Editing a Helical Minibinder Against a Phasin Domain

The target was a phasin domain-containing protein from Oceanospirillaceae.

Target sequence: MNAVNNPFADFFKPELTQEVANLFKPMQTLAEVNTKTVETLVALQKAYVEELANASVEQFKTLCECKDPKSALDLQVQFYKSVEAKMTDTAEKSVAAMNVAKDAYVSTVEESGKKVTEMAEEAAKKVADLKVA

Starting binder sequence: GDEELEELIDAAAEEFAEQVEEFKEEFEEVSEAFKKFDEAGDEDGVDVVFDKMMTLFERAQKLAARSFRIAIMKKFLSMLIKERKRRKS

Predicted complex (target, then binder):
Amino acid sequence: MNAVNNPFADFFKPELTQEVANLFKPMQTLAEVNTKTVETLVALQKAYVEELANASVEQFKTLCECKDPKSALDLQVQFYKSVEAKMTDTAEKSVAAMNVAKDAYVSTVEESGKKVTEMAEEAAKKVADLKVA
Amino acid sequence: GDEELEELIDAAAEEFAEQVEEFKEEFEEVSEAFKKFDEAGDEDGVDVVFDKMMTLFERAQKLAARSFRIAIMKKFLSMLIKERKRRKS
């Protein structure tokens, strides 16, 4: 649509390009937070799987060499405890990563509320000027 | 003409006010939900914590998008008011 009175023409001026970028900044911040959080969670999961795989292979080798049934049972109990500990460690780190993301989201919500309040106050002044003028 | 511009200004101002009110209502709900999440502590399992956070993040993301939409509406209203002043000068 190429009307002479295109209301969007002002959006292409350099000064308004910066203003539009500032308006979009909260969405960009949340996208960056999401990307970083996903990368961290994927890295944690990958490390857990690799650690579990390595521990399982070593456990199998150790059990194959074990000749005493009581010792084999003790090894299995210790293995399950080790697996549980690795699971707990990964879970704690995952929650910590999500809490970092949460803090960024809370800050963005607060900033957005502040901006809307400011816009509402500015608009109220313009409406008052309309009625006087 | 000028009567059509006044009707457009009135409609835009009314829509802007409505959108601000809707934003305020959701903002209060989302803020309270984040407070309650912090007060509940971390006794839940990781999958439960993740689901709760993803729901809160979605609501927060929608709030940010609403604030952007409101900002665009404010700018549109400002452009209409500026045109009205130009016609009257």

All structures and binding outcomes here were computed, with no experimental measurement behind them.

The first candidate combined Phe34Gln, Asp38Thr and Ile72Tyr, and the predicted binding verdict was unfavorable. Binder position 34 exchanged the target's Lys102 and Val106 for Val109, while Tyr72 kept its contact with target Phe11. Threonine could not continue the salt bridge from Asp38 to target Lys102. That loss may have mattered, but the pose also shifted and no edit was isolated. The starting design remained the parent, the best design so far.

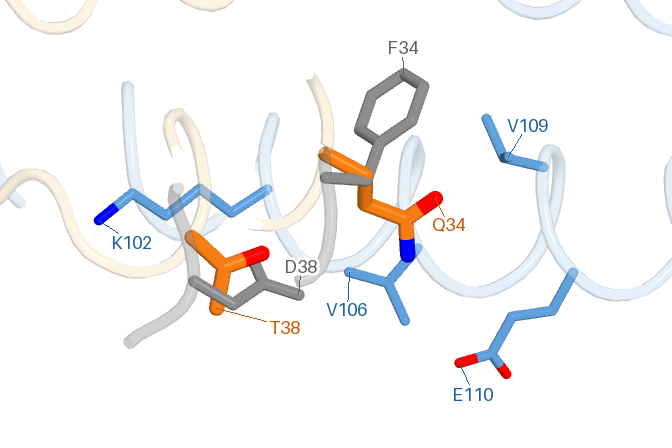
Phe34Gln and Asp38Thr near target Lys102, Val106 and Val109, with the old binder laid onto the new pose (old side chains gray, new ones orange, target residues blue). The close-ups each come from a single predicted structure, whose polar contacts are dashed; the discussion ignores those that don't recur across predictions.

The Met79Leu variant was predicted to be affinity-neutral. Methionine had only grazed the target's Pro7 and Asp10, and leucine made no lasting contact, so there was apparently little to lose. The parent stayed.

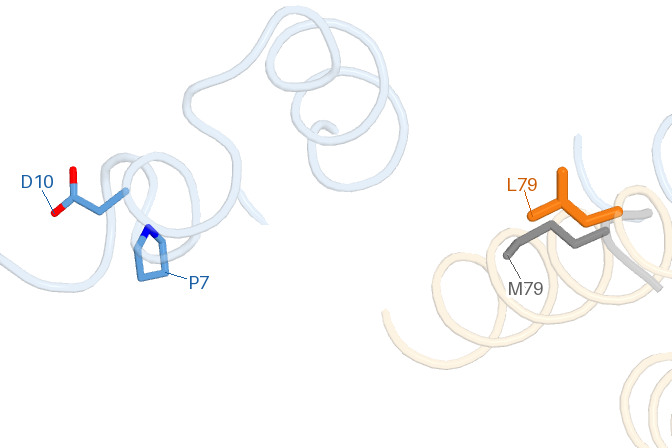
Met79Leu beside target Pro7 and Asp10.

Together, Ser67Gln, Ile70Val and Phe76Leu made for a better binder in the prediction. Serine had scarcely reached the target, whereas the longer Gln67 hydrogen-bonded to its Ser112 and lay against Val116. Val70 kept target Met119 but released Val116, and Leu76 brushed target Phe11, where phenylalanine had found no stable partner. The hydrogen bond was a plausible source of the gain, though the credit belonged to the set. All three edits were carried forward.

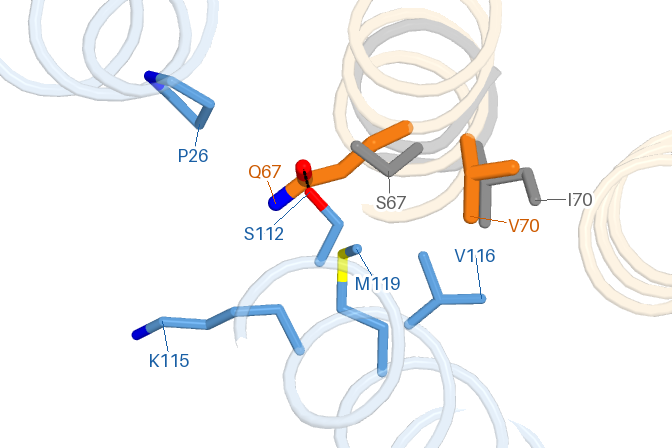
Ser67Gln and Ile70Val near target Ser112, Val116 and Met119.

For Phe23Asn, the computed verdict was strongly unfavorable. The binder's ring had covered target Ser112, Gly113 and Val116; with asparagine, the complex could no longer be placed reliably. Glycine leaves a hollow on a helix surface that a large ring can fill, and a small polar amide probably could not substitute. The edit was dropped.

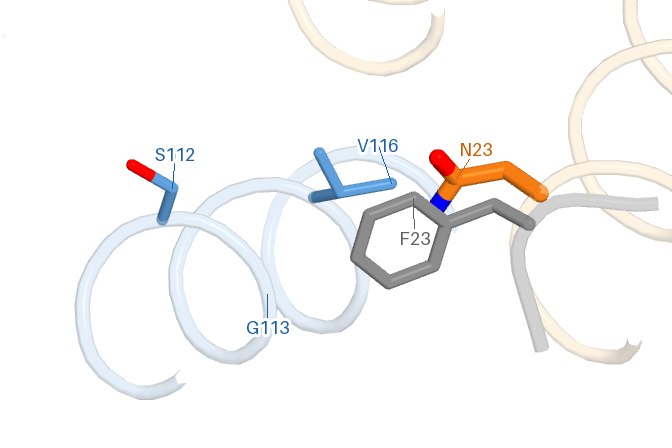
Phe23Asn opposite target Ser112, Gly113 and Val116.

Ser78Asp was modelled as affinity-enhancing. A hydrogen bond to the target's Lys126 became a salt bridge, and this charge pairing presumably outweighed the nearby negative charge of target Glu122. Contacts also rearranged farther along the binder, where Val49 picked up target Met98. This candidate became the parent.

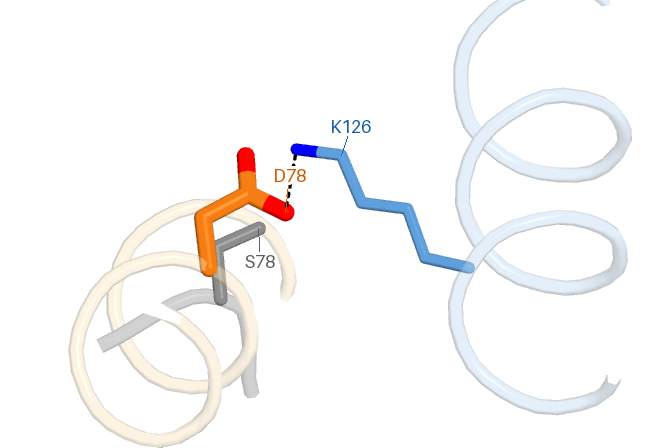
Ser78Asp beside target Lys126.

Ala13Leu, Ala64Ser and Leu77Glu made for a much worse predicted binder. In the parent, Ala64 had rested against target Met27, Ala13 had lightly met Val127, and Leu77 had skimmed Ala123 and Val127. The candidate gave no dependable pose. Added bulk or polarity against these nonpolar surfaces might have been responsible, but the effects could not be separated, and the set was discarded.

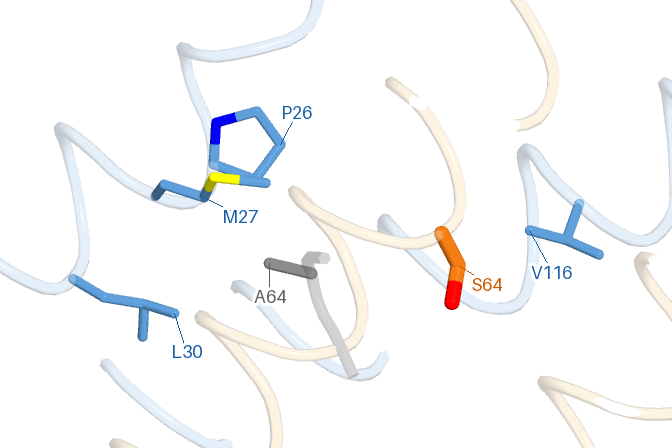
Ala64Ser near target Pro26, Met27 and Leu30, with the variant laid onto the parent's pose.

Looking at Leu77Phe, the predicted verdict was neutral. The ring settled more fully against target Ala123, Lys126 and Val127 than leucine had, but binder Ile81 lost touch with Lys126. One contact may simply have replaced another, and the parent was kept.

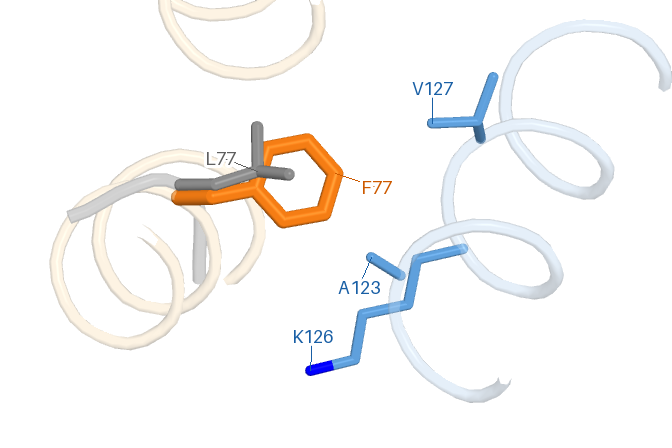
Leu77Phe against target Ala123, Lys126 and Val127.

The variant with Phe37Val, Val49Glu and Lys75Glu was expected to reduce affinity. Binder positions 37 and 49 lost their respective contacts with target Lys102 and Met98. Lys75 had lain along target Leu16 and formed a salt bridge with Glu19, whereas Glu75 faced that glutamate with a like charge. Each edit offered a possible reason for the decline, and none was retained.

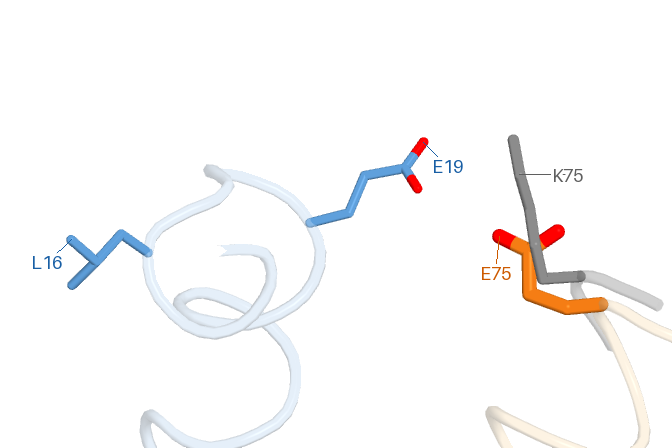
Lys75Glu near target Leu16 and Glu19.

Phe37Leu, Leu63Phe and Leu76Phe yielded a far worse binder in the model. Leu37 still met target Lys102, and Phe63 added Ser112 to its Val109 contact, but restoring Phe76 gave up target Phe8 and Phe11. The binder's Phe23 and Phe27 also lost Ser112 and Gly113, respectively, suggesting that the new ring at 63 crowded its neighbors. The cause remained uncertain, and the parent stood.

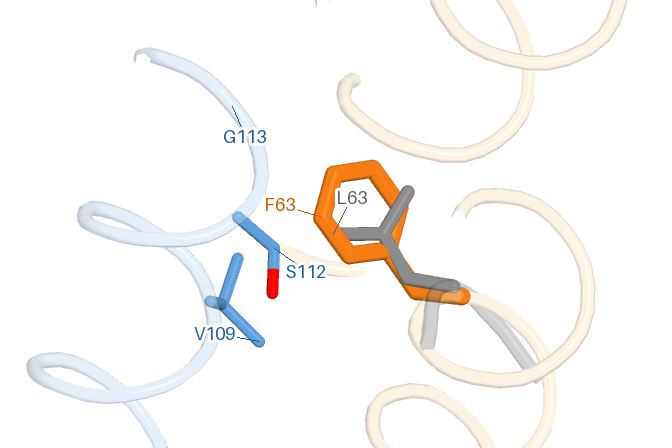
Leu63Phe near target Val109, Ser112 and Gly113.

The computed verdict on Leu56Pro was unfavorable. Leucine had nestled against the target's Lys102 and Tyr105, and proline held neither. Proline also lacks the backbone hydrogen that helical bonding requires, so it may have distorted the binder's second helix. The edit was rejected.

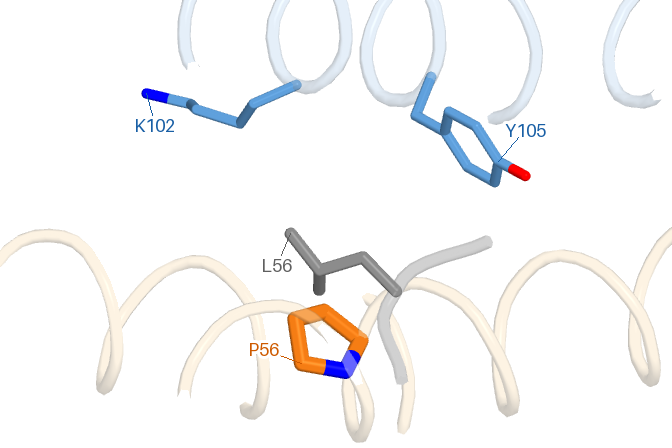
Leu56Pro opposite target Lys102 and Tyr105.

Gln61Asn was a neutral change in predicted affinity. Glutamine had hydrogen-bonded to the backbone of target Met27 and leaned on Met27 and Leu30, which the shorter asparagine only just reached. Either that bond contributed little, or a new contact between binder Ala64 and target Pro26 helped compensate. The parent retained Gln61.

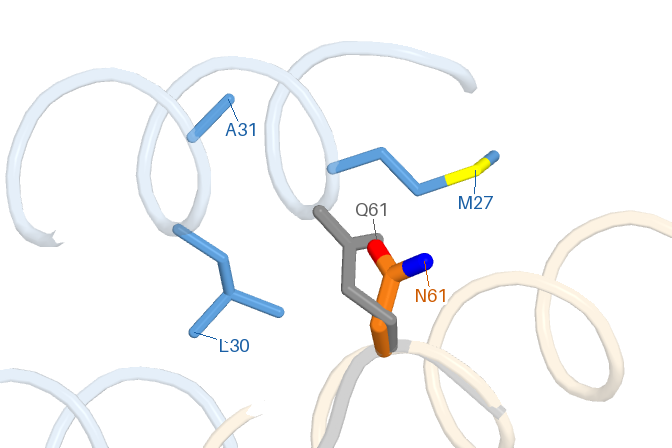
Gln61Asn near target Met27, Leu30 and Ala31.

Against the target, Phe34Met made for a better predicted binder. Phenylalanine had touched target Tyr105, Val106 and Val109, while methionine kept only Val106. Elsewhere, binder Phe37 gained target Met98, and binder Lys82 formed a salt bridge with Asp10. The local contacts did not explain the gain, although removing a rigid ring may have let the helices settle. Met34 entered the parent.

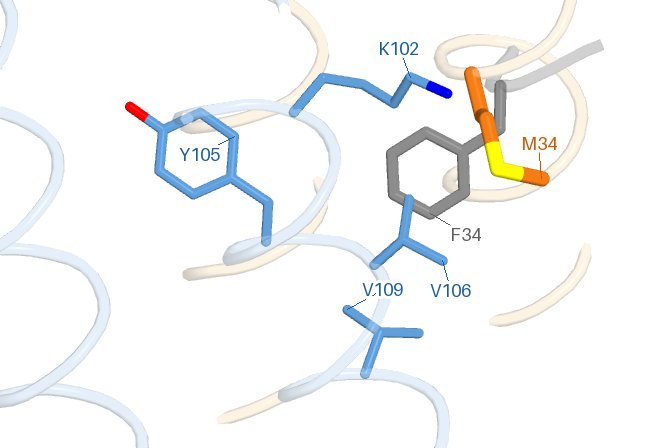
Phe34Met near target Lys102, Tyr105, Val106 and Val109.

For Phe16Tyr, the modelled verdict was unfavorable. Phenylalanine had sat against the target's Met119, Ala120 and Ala123. Tyrosine kept Ala123 and hydrogen-bonded to the backbone of the other two, while binder Val20 lost Ala120. The new bonds apparently did not repay the lost nonpolar packing and the cost of stripping water from a hydroxyl. Phe16 stayed.

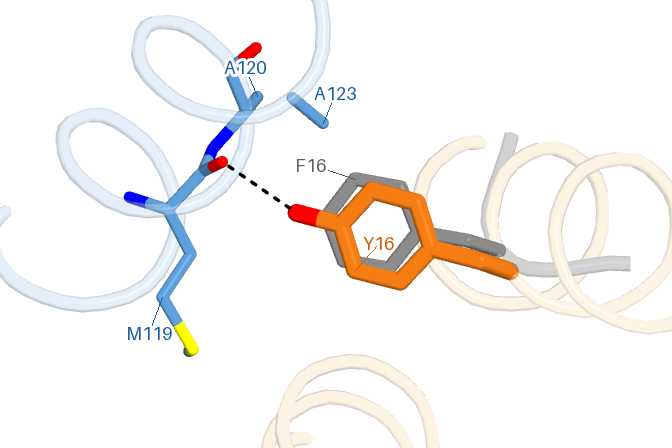
Phe16Tyr against target Met119, Ala120 and Ala123.

The Met53Asn, Ala64Leu and Ile72Leu variant was computed to be affinity-neutral. Position 53 lost target Thr37 but remained against Met98, adding a hydrogen bond to its backbone. Leu64 reached beyond target Met27 to Pro26, Leu30 and Thr108, while position 72 lost its faint contacts with Val20 and Leu23. Gains and losses may have cancelled, and the parent was unchanged.

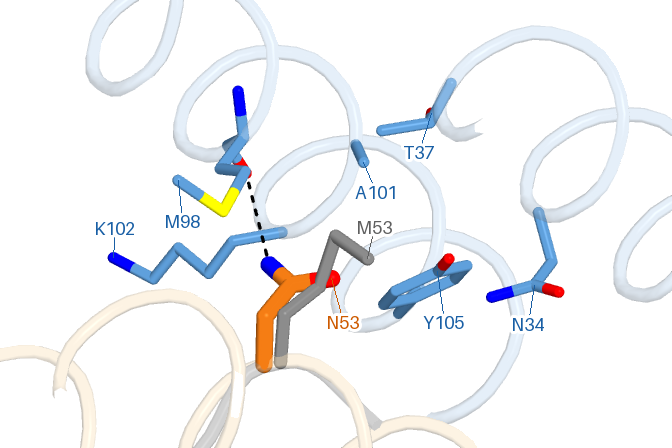
Met53Asn near target Thr37, Met98 and Lys102.

Met34Glu left an essentially unchanged binder in the prediction. Glutamate met target Val106 as methionine had, although the distant salt bridge from binder Lys82 to Asp10 disappeared. This tolerance suggested that the earlier gain came from removing phenylalanine more than from any special property of methionine. The parent kept Met34.

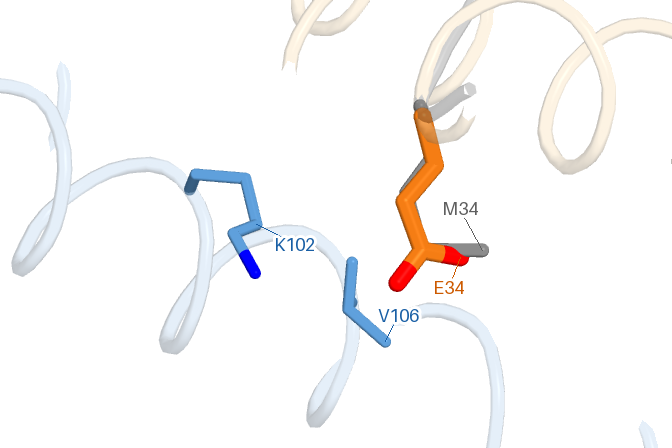
Met34Glu near target Lys102 and Val106.

Looking at Phe50His, the expected verdict was neutral. The smaller, more polar ring held target Met98 but let go of Leu41, which suggested that the Leu41 contact was dispensable. The edit was not adopted.

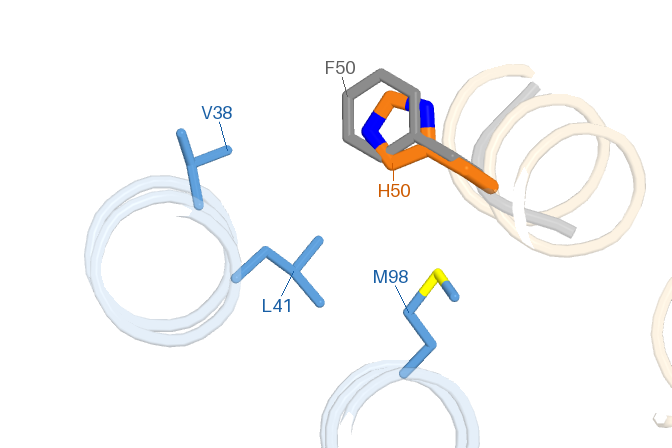
Phe50His near target Val38, Leu41 and Met98.

Val49Leu was predicted to leave affinity about the same. The longer side chain added target Val95 to the existing Met98 contact, but this extra packing near the end of the interface apparently counted for little. The parent was retained.

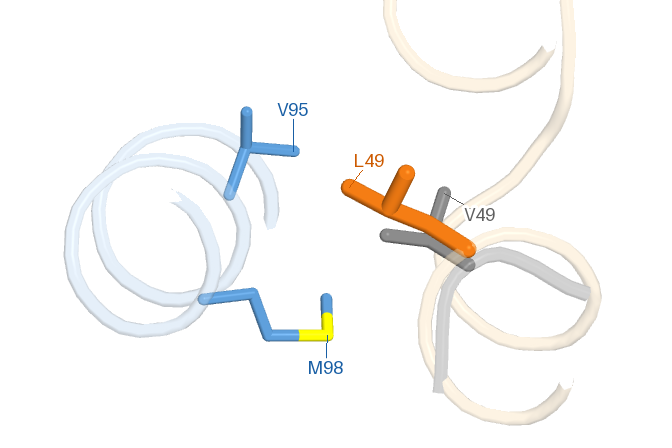
Val49Leu beside target Val95 and Met98.

The best design was therefore the Phe34Met candidate, which also carried Ser67Gln, Ile70Val, Phe76Leu and Ser78Asp. It had a confidently modelled interface and was predicted to bind far better than the starting design.

Final binder sequence: GDEELEELIDAAAEEFAEQVEEFKEEFEEVSEAMKKFDEAGDEDGVDVVFDKMMTLFERAQKLAARQFRVAIMKKLLDMLIKERKRRKS

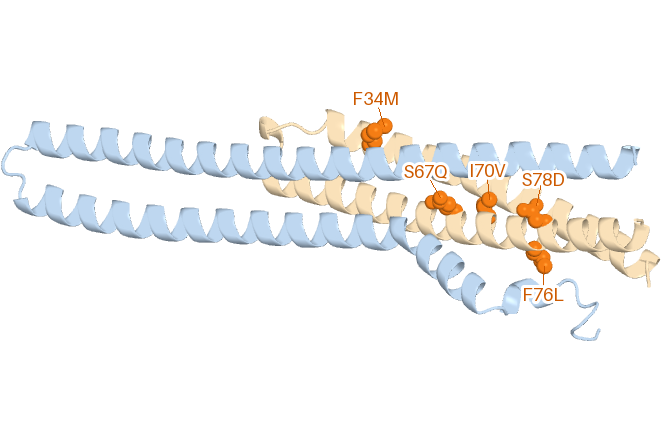
The final complex, with the target pale blue, the binder pale orange and the side chains that differ from the start shown as orange spheres.

The predictions favored a binder that laid nonpolar side chains along the target's helices. The clearest preferences were phenylalanine at binder position 23 over target Ser112, Gly113 and Val116, phenylalanine at 16 against Met119, Ala120 and Ala123, and leucine at 56 against Lys102 and Tyr105. The binder's Phe27, Phe57 and Phe68 extended this surface but were never varied. Support for Phe37, Leu63 and Leu76 came only from combined edits.

Among polar contacts, the predictions favored aspartate at binder position 78, paired with target Lys126. Grouped edits also pointed to Gln67 reaching target Ser112, Asp38 pairing with Lys102, and Lys75 pairing with Glu19. Position 34 did better with flexible methionine than with phenylalanine, and accepted glutamate about equally well.

The changes to avoid, on these predictions, were a small polar residue at 23, an added hydroxyl at 16, proline at 56 and, less certainly, an acidic residue facing target Glu19. Extra contacts from larger side chains at binder positions 49 and 77 brought no predicted benefit.